The target was a ferritin/DPS domain-containing protein from Planctomycetia.

Target sequence: MSISTSDILNHISAIHTYSLAAYLRWTAPYFAPEQQEERETLDVIIADQERTVDKIGAMIIDMREVVIGGEFPLDYTSYHDLGFDYLLGKLIENETEIIEKVTKCVNALPEDSEFRAVAEEVLGNDKAHLEMLQELQDGAATA

Starting antibody Fv, with heavy chain (HC) and light chain (LC) each numbered sequentially: VH: QVQLVQSGAEVKKPGASVKVSCKASGYTESVKTINWVRQAPGQGLEWMGLIKFKSGETNYAQKLQGRVTMTTDTSTSTAYMELRSLRSDDTAVYYCARLRISISSDYWGQGTLVTVSS VL: DIQMTQSPSSLSASVGDRVTITCKASQNIYNRLGWYQQKPGKAPKRLIYSASRLQSGVPSRFSGSGSGTEFTLTISNLQPEDFATYYCQQGFDGTVTFGQGTKLEIK

Backbone model:
Amino acid sequence: MSISTSDILNHISAIHTYSLAAYLRWTAPYFAPEQQEERETLDVIIADQERTVDKIGAMIIDMREVVIGGEFPLDYTSYHDLGFDYLLGKLIENETEIIEKVTKCVNALPEDSEFRAVAEEVLGNDKAHLEMLQELQDGAATA
Amino acid sequence: QVQLVQSGAEVKKPGASVKVSCKASGYTESVKTINWVRQAPGQGLEWMGLIKFKSGETNYAQKLQGRVTMTTDTSTSTAYMELRSLRSDDTAVYYCARLRISISSDYWGQGTLVTVSS
Amino acid sequence: DIQMTQSPSSLSASVGDRVTITCKASQNIYNRLGWYQQKPGKAPKRLIYSASRLQSGVPSRFSGSGSGTEFTLTISNLQPEDFATYYCQQGFDGTVTFGQGTKLEIK
């Protein structure tokens, strides 16, 4: 039995709706005064993920299918009241997981379909977000 | 606000080296990387490379590998670019810049003219 | 190295015109593209980042579009202060590449 296209699209949507970045929008991590680029980076990622959710949702509705909700992982509740420096590592882990999950979704969609093309664009955005987060890691040189 | 202020103009002979400085002021800890970009008279912009301020990790343009060295001094919030074995076609304005393609941060130094003439 | 091919190399236009400048990347750079304006004797000024996001203070007559390998800067209702040289810039994979530039001249 094959997984339907709308099921795969709903999975992509849920991945971005219930990401750690989306969760942190509401819990307002602490940013030091010099961390304005870090704050803007998180804001851009959140906005891009919301745009992805809106686009995927519109496609599902155009297919006459239902957008299915979900929930944040319970372990995200452990990230309340933390500074952005600690959360950056967690965001990088989460974005890496998102990329792995979205890659599987892309591969499950029919080749040459418009749905796979959109999912590949979403995957590209997710890879871009990982690079943005990794650039913020300006620490000691790795040997 | 971050400002990038560069060292003054220099005149060099072919075969010499030049070292241009770029001092960050303002919220200097927000400056994670510095890019170096040059522009020969009447020509376009050419990226030379970047350096991560704290770690000193570099990524140089392939064309300049072996001739360029970038360093930082975190105690003075200053980045340096040294170009060796100068040729006449190295005559250019050299810019340091904080370039973030995915967010609004985009800061440029005022430029440093380096003239290489015999 | 990622190559950026910008076209046209120059164009002439009148105040009030709509102009389009294009930039093609040698590989997929997603939305990692910026557009710069440069006037003689000045450092470049970024107009657009992430392919389509306008810098603060840049007039809305400037717009960017595209993703992947093809990108466009559009200037609507051209003003006298818009006559300058324009560059695209990619910022993918830890490197930076500028297009060759487009000189926009008053007709």

All structures and outcomes below were computed predictions, and none was tested experimentally.

## Mutant 1: HC I103L

HC Ile103, in CDR-H3, rested against the target's helical Glu37 and Glu40. With I103L, recognition of the target was predicted to deteriorate relative to the starting design, which remained the lead. Leucine only grazed target Thr41, the binder shifted, and HC Ser104 and Ser105 lost hydrogen bonds to the helix. Isoleucine's branching near the backbone probably helped seat the loop.

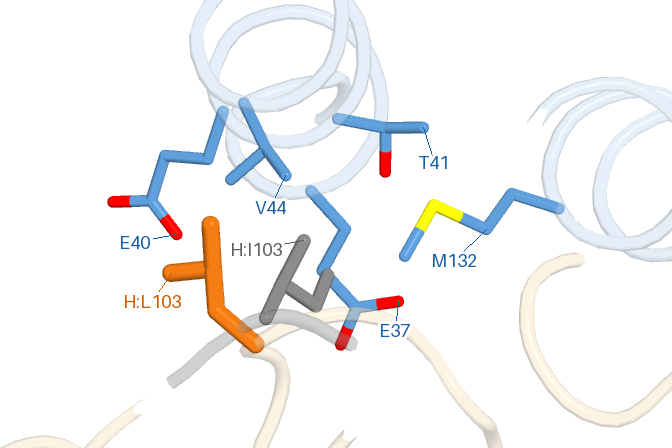
HC I103L beside target Glu37, Glu40 and Thr41, with the old side chain gray, the new one orange and target residues blue. In every panel, a dashed line is a polar contact in that particular model; the text follows the consensus of the predictions, so the two can differ.

## Mutant 2: HC F53L + LC F92R

HC Phe53, in CDR-H2, made no consistent target contact, and LC Phe92, in CDR-L3, brushed target Glu131. With both changes, the binder ranked above the current lead in predicted binding and replaced it. LC Arg92 formed a salt bridge with Glu131. HC Leu53 lightly touched target Asp138, to which HC Lys54 and Ser55 gained hydrogen bonds. Either charge pairing or a better-seated CDR-H2 could have helped, as neither change was tried alone.

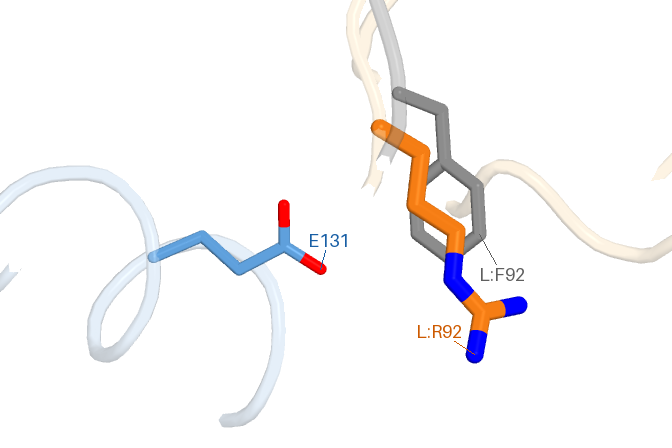
LC F92R beside target Glu131.

## Mutant 3: HC K52R + HC S102V

HC Lys52, in CDR-H2, hydrogen-bonded to the backbone of target Gln137 and lay against Asp138, while HC Ser102, in CDR-H3, touched target Met132. Once both were replaced, binding was expected to decrease sharply relative to the current lead. HC Arg52 gained a salt bridge with Asp138 but lost the Gln137 bond, and HC Ser55 lost its backbone bond to Asp138. HC Val102 still touched Met132. These modest differences did not explain so large a drop or show which change caused it.

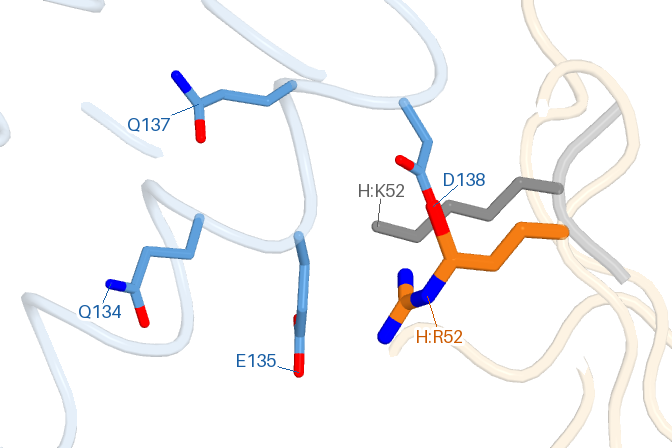
HC K52R beside target Gln137 and Asp138.

## Mutant 4: LC Y30N

LC Tyr30, in CDR-L1, covered Gly124, Lys127 and Ala128 on a target helix. The binder bearing Y30N underperformed the current lead by a wide margin in the predictions. Asparagine no longer reached Lys127, and the binder moved, breaking the salt bridge between HC Lys32 and target Glu38. Glycine and alanine leave a shallow patch on a helix, which a broad ring probably filled better than a small amide.

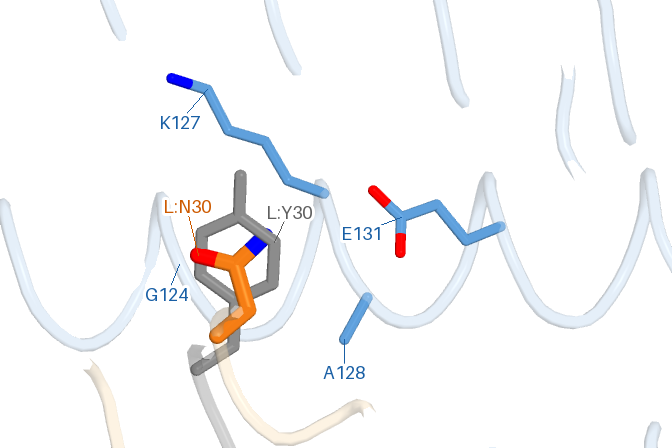
LC Y30N beside target Gly124, Lys127 and Ala128.

## Mutant 5: HC S104P

HC Ser104, in CDR-H3, hydrogen-bonded to target Glu40 through both backbone and side chain. With S104P, predicted binding stayed about the same, and the lead was kept. Proline, which cannot donate hydrogen bonds, simply leaned on Glu40. The binder shifted and CDR-H2 lost contacts with target Asp138, but HC Ser105 took over the bonds to Glu40, which may have compensated.

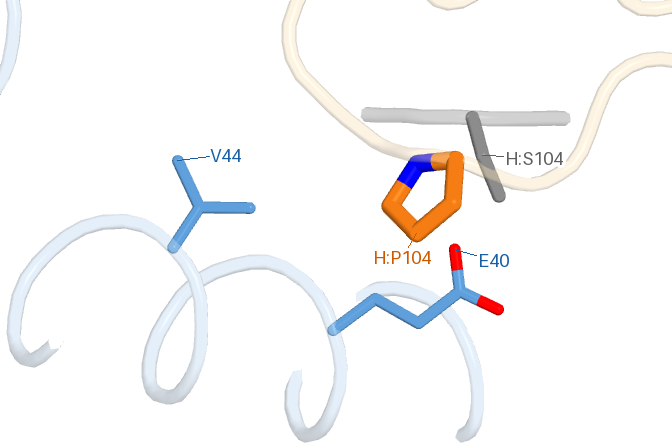
HC S104P beside target Glu40 and Val44.

## Mutant 6: HC R98H

HC Arg98, in CDR-H3, formed a salt bridge with target Glu37. With R98H, recognition of the target was predicted to improve, and the mutant became the lead. Histidine both hydrogen-bonded to Glu37 and sat against it. HC Ser105 regained a bond to the same glutamate, although HC Arg100 lost one to target Thr41. A compact polar ring may have fitted better here, with Arg100 still supplying positive charge.

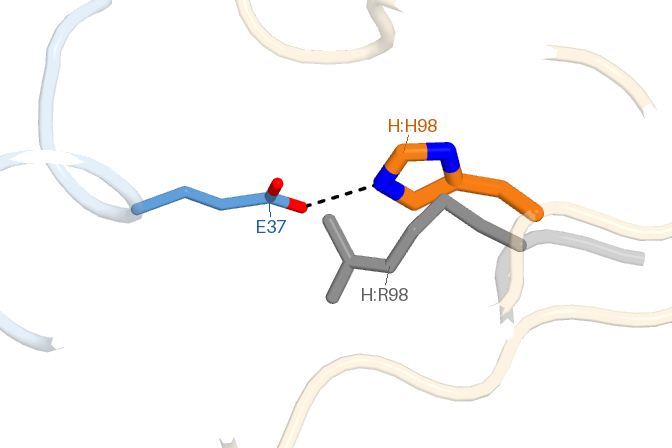
HC R98H beside target Glu37.

## Mutant 7: LC R32H

LC Arg32, in CDR-L1, lay against target Ala128 and Glu131 and formed salt bridges with Glu131 and Glu135. With R32H, the binder ranked below the current lead in predicted binding. Histidine still touched Ala128 and Glu131 but made neither salt bridge. Shorter and mostly uncharged, it was probably unable to span the glutamates on successive helical turns.

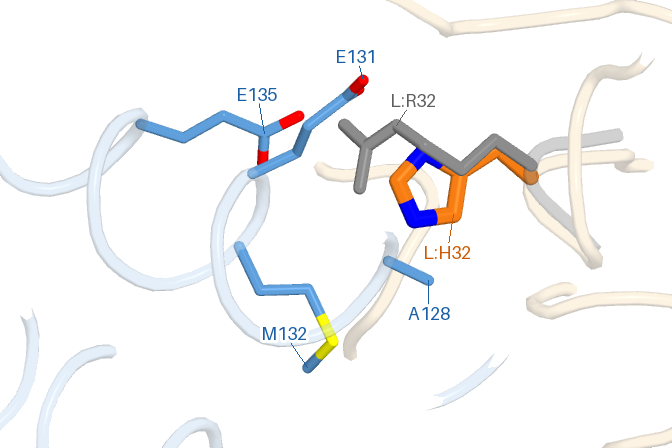
LC R32H beside target Ala128, Glu131 and Glu135.

## Mutant 8: HC R100H + LC D93Y

HC Arg100, in CDR-H3, formed salt bridges with target Glu37 and Glu135 and bonded to the Met132 backbone. LC Asp93, in CDR-L3, made a backbone hydrogen bond to target Glu131 despite their like charges. Once both were changed, binding was expected to decrease relative to the current lead. In a shifted complex, HC His100 met Ala141 and Thr142 in the target's tail, and LC Tyr93 had no lasting contact. The lost salt bridges were a plausible cause, although the changes were not separated.

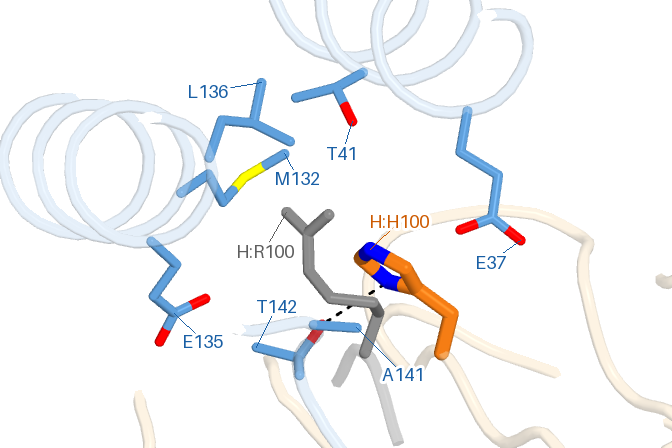
HC R100H with target Glu37, Met132, Glu135, Ala141 and Thr142.

## Mutant 9: HC S102N

HC Ser102 sat against target Met132. The binder bearing S102N outperformed the current lead in the predictions and took its place. Asparagine kept that contact, while HC Arg100 recovered its hydrogen bond to target Thr41 and HC Ser105 settled against Glu37. Since the residue gained no partner of its own, the benefit may have come from steadying CDR-H3.

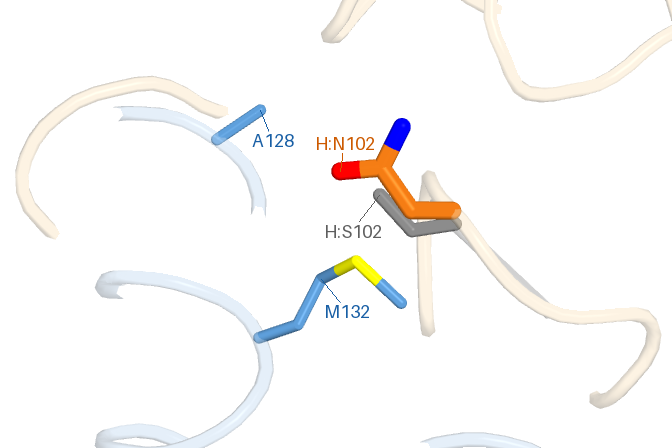
HC S102N beside target Ala128 and Met132.

## Mutant 10: HC N102F

The newly installed HC Asn102 touched only target Met132. With N102F, predicted binding went down steeply. Phenylalanine also reached target Thr41 and Glu135, but HC Lys32 lost contact with target Leu136, and HC Lys52 and Leu53 let go of Asp138. The ring probably crowded the space between the helices and displaced the neighbouring loops.

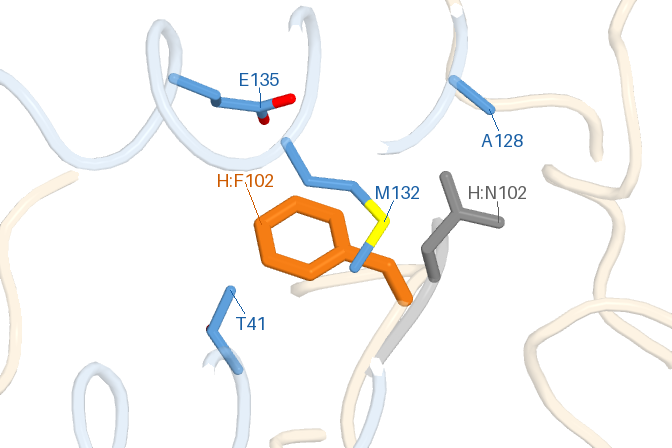
HC N102F beside target Thr41, Met132 and Glu135.

## Mutant 11: HC S55T

HC Ser55, in CDR-H2, used its backbone and hydroxyl to hydrogen-bond to Asp138 in a target loop. With S55T, recognition was predicted to continue essentially unaltered, and serine was retained. Threonine preserved these bonds and also nestled against Asp138. The shared hydroxyl and backbone apparently mattered more than the extra methyl group.

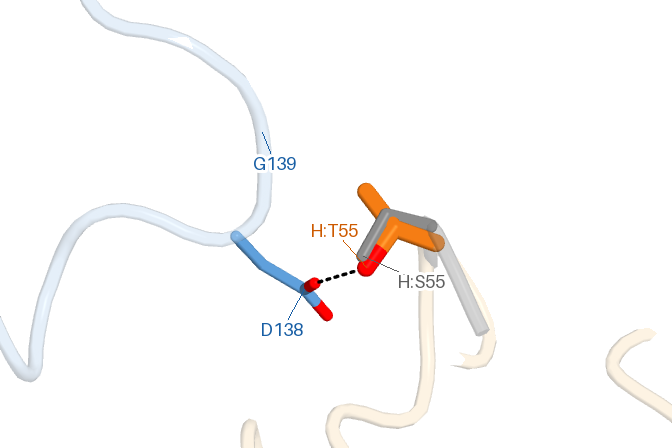
HC S55T beside target Asp138 and Gly139.

## Mutant 12: LC Y30W

LC Tyr30 still lay across target Gly124, Lys127 and Ala128. With Y30W, the binder ranked alongside the current lead in predicted binding, and the change was not adopted. Tryptophan covered the same patch and extended to target Glu131. Together with the asparagine result, this suggested that an aromatic ring suited the site and that tyrosine was already large enough.

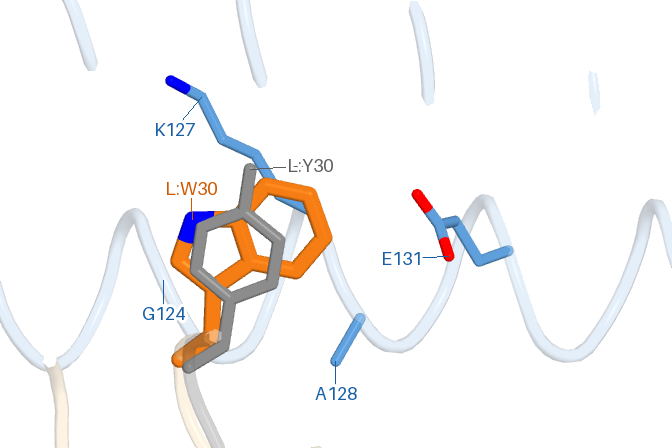
LC Y30W beside target Gly124, Lys127, Ala128 and Glu131.

## Mutant 13: LC R53V

LC Arg53, in CDR-L2, formed a salt bridge with target Asp48 but also lay near the like-charged target Arg51. Once valine replaced it, binding was expected to stay level with the current lead, which was kept. Valine made no persistent target contact. The attraction and repulsion it removed may have roughly cancelled.

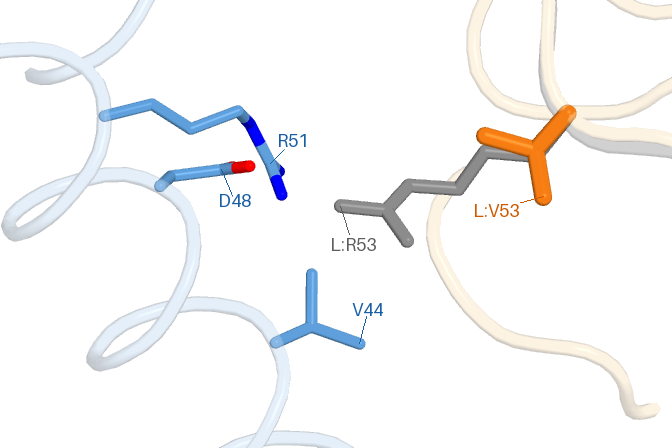
LC R53V beside target Asp48 and Arg51.

## Mutant 14: HC K54R

HC Lys54, in CDR-H2, rested on target Asp138 and bonded to it through its own backbone. The binder bearing K54R was predicted to perform like the current lead and did not replace it. Arginine kept these interactions, lay along target Gly139, Ala140 and Ala141, and added a backbone-to-backbone bond with Thr142. This tail was probably too flexible for the extra contact to contribute much.

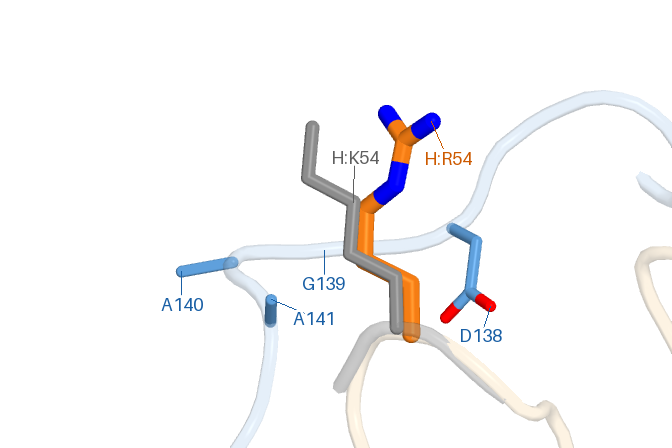
HC K54R beside target Asp138, Gly139, Ala140 and Ala141.

## Mutant 15: HC R100N

HC Arg100 linked target helices through salt bridges with Glu37 and Glu135 and hydrogen bonds to Thr41 and the Met132 backbone. With R100N, predicted binding went down. Asparagine made only a hydrogen bond to Glu37, and the binder shifted, trading contacts with target Leu136 and Asp138 for others on the tail. As with histidine at this position, the replacement probably lacked the reach and charge to span both helices.

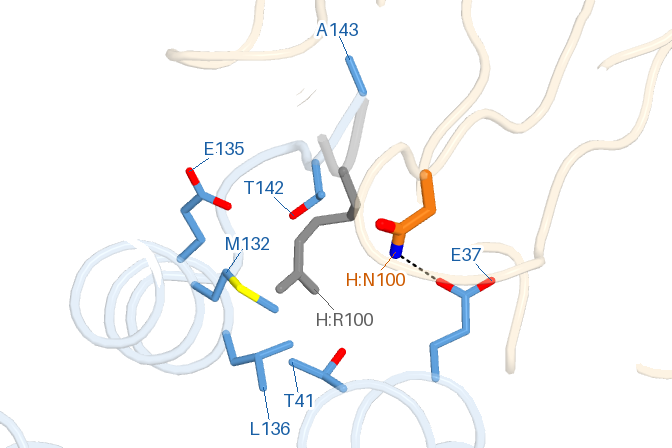
HC R100N with target Glu37, Thr41, Met132 and Glu135.

## The final design and the target's preferences

The best design was mutant 9, carrying HC F53L + HC R98H + HC S102N + LC F92R. It was predicted to bind far better than the starting design, with a confidently modelled interface.

Final sequence: VH: QVQLVQSGAEVKKPGASVKVSCKASGYTESVKTINWVRQAPGQGLEWMGLIKLKSGETNYAQKLQGRVTMTTDTSTSTAYMELRSLRSDDTAVYYCAHLRINISSDYWGQGTLVTVSS VL: DIQMTQSPSSLSASVGDRVTITCKASQNIYNRLGWYQQKPGKAPKRLIYSASRLQSGVPSRFSGSGSGTEFTLTISNLQPEDFATYYCQQGRDGTVTFGQGTKLEIK

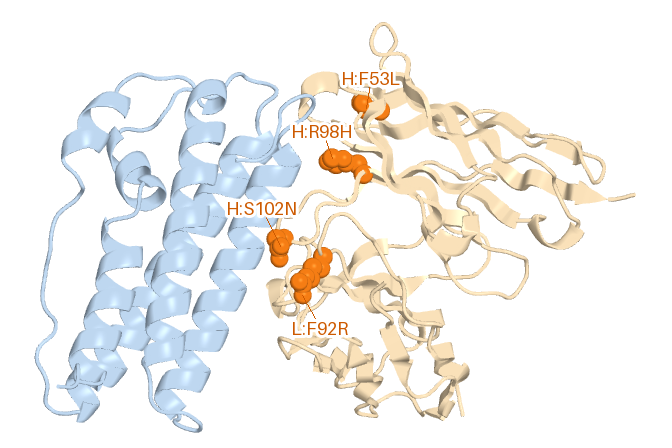
The whole final complex, with the target pale blue, the binder pale orange and side chains that differ from the start as orange spheres.

The predictions favored long, positive side chains where they could bridge the target's glutamates: HC Arg100 between Glu37 and Glu135, and LC Arg32 between Glu131 and Glu135. Positive charge was not needed everywhere, since histidine was preferred at HC 98 and LC Arg53 was dispensable. The Glu131 salt bridge of LC Arg92 did not persist in the final model, leaving its contribution uncertain.

Shape mattered as well. The predictions favored an aromatic ring at LC 30 over target Gly124, Lys127 and Ala128, isoleucine at HC 103 against Glu37 and Glu40, and a modest polar residue, preferably asparagine, at HC 102 beside Met132. CDR-H2 held target Asp138 through backbone hydrogen bonds and a serine or threonine at HC 55, while HC Ser104 and Ser105 bonded to Glu40 and Glu37.

The predictions disfavored shortening the bridging arginines, shrinking LC 30, placing leucine at HC 103 or a bulky ring at HC 102, and combining HC K52R + HC S102V. Extra contact with the target's tail brought no predicted gain.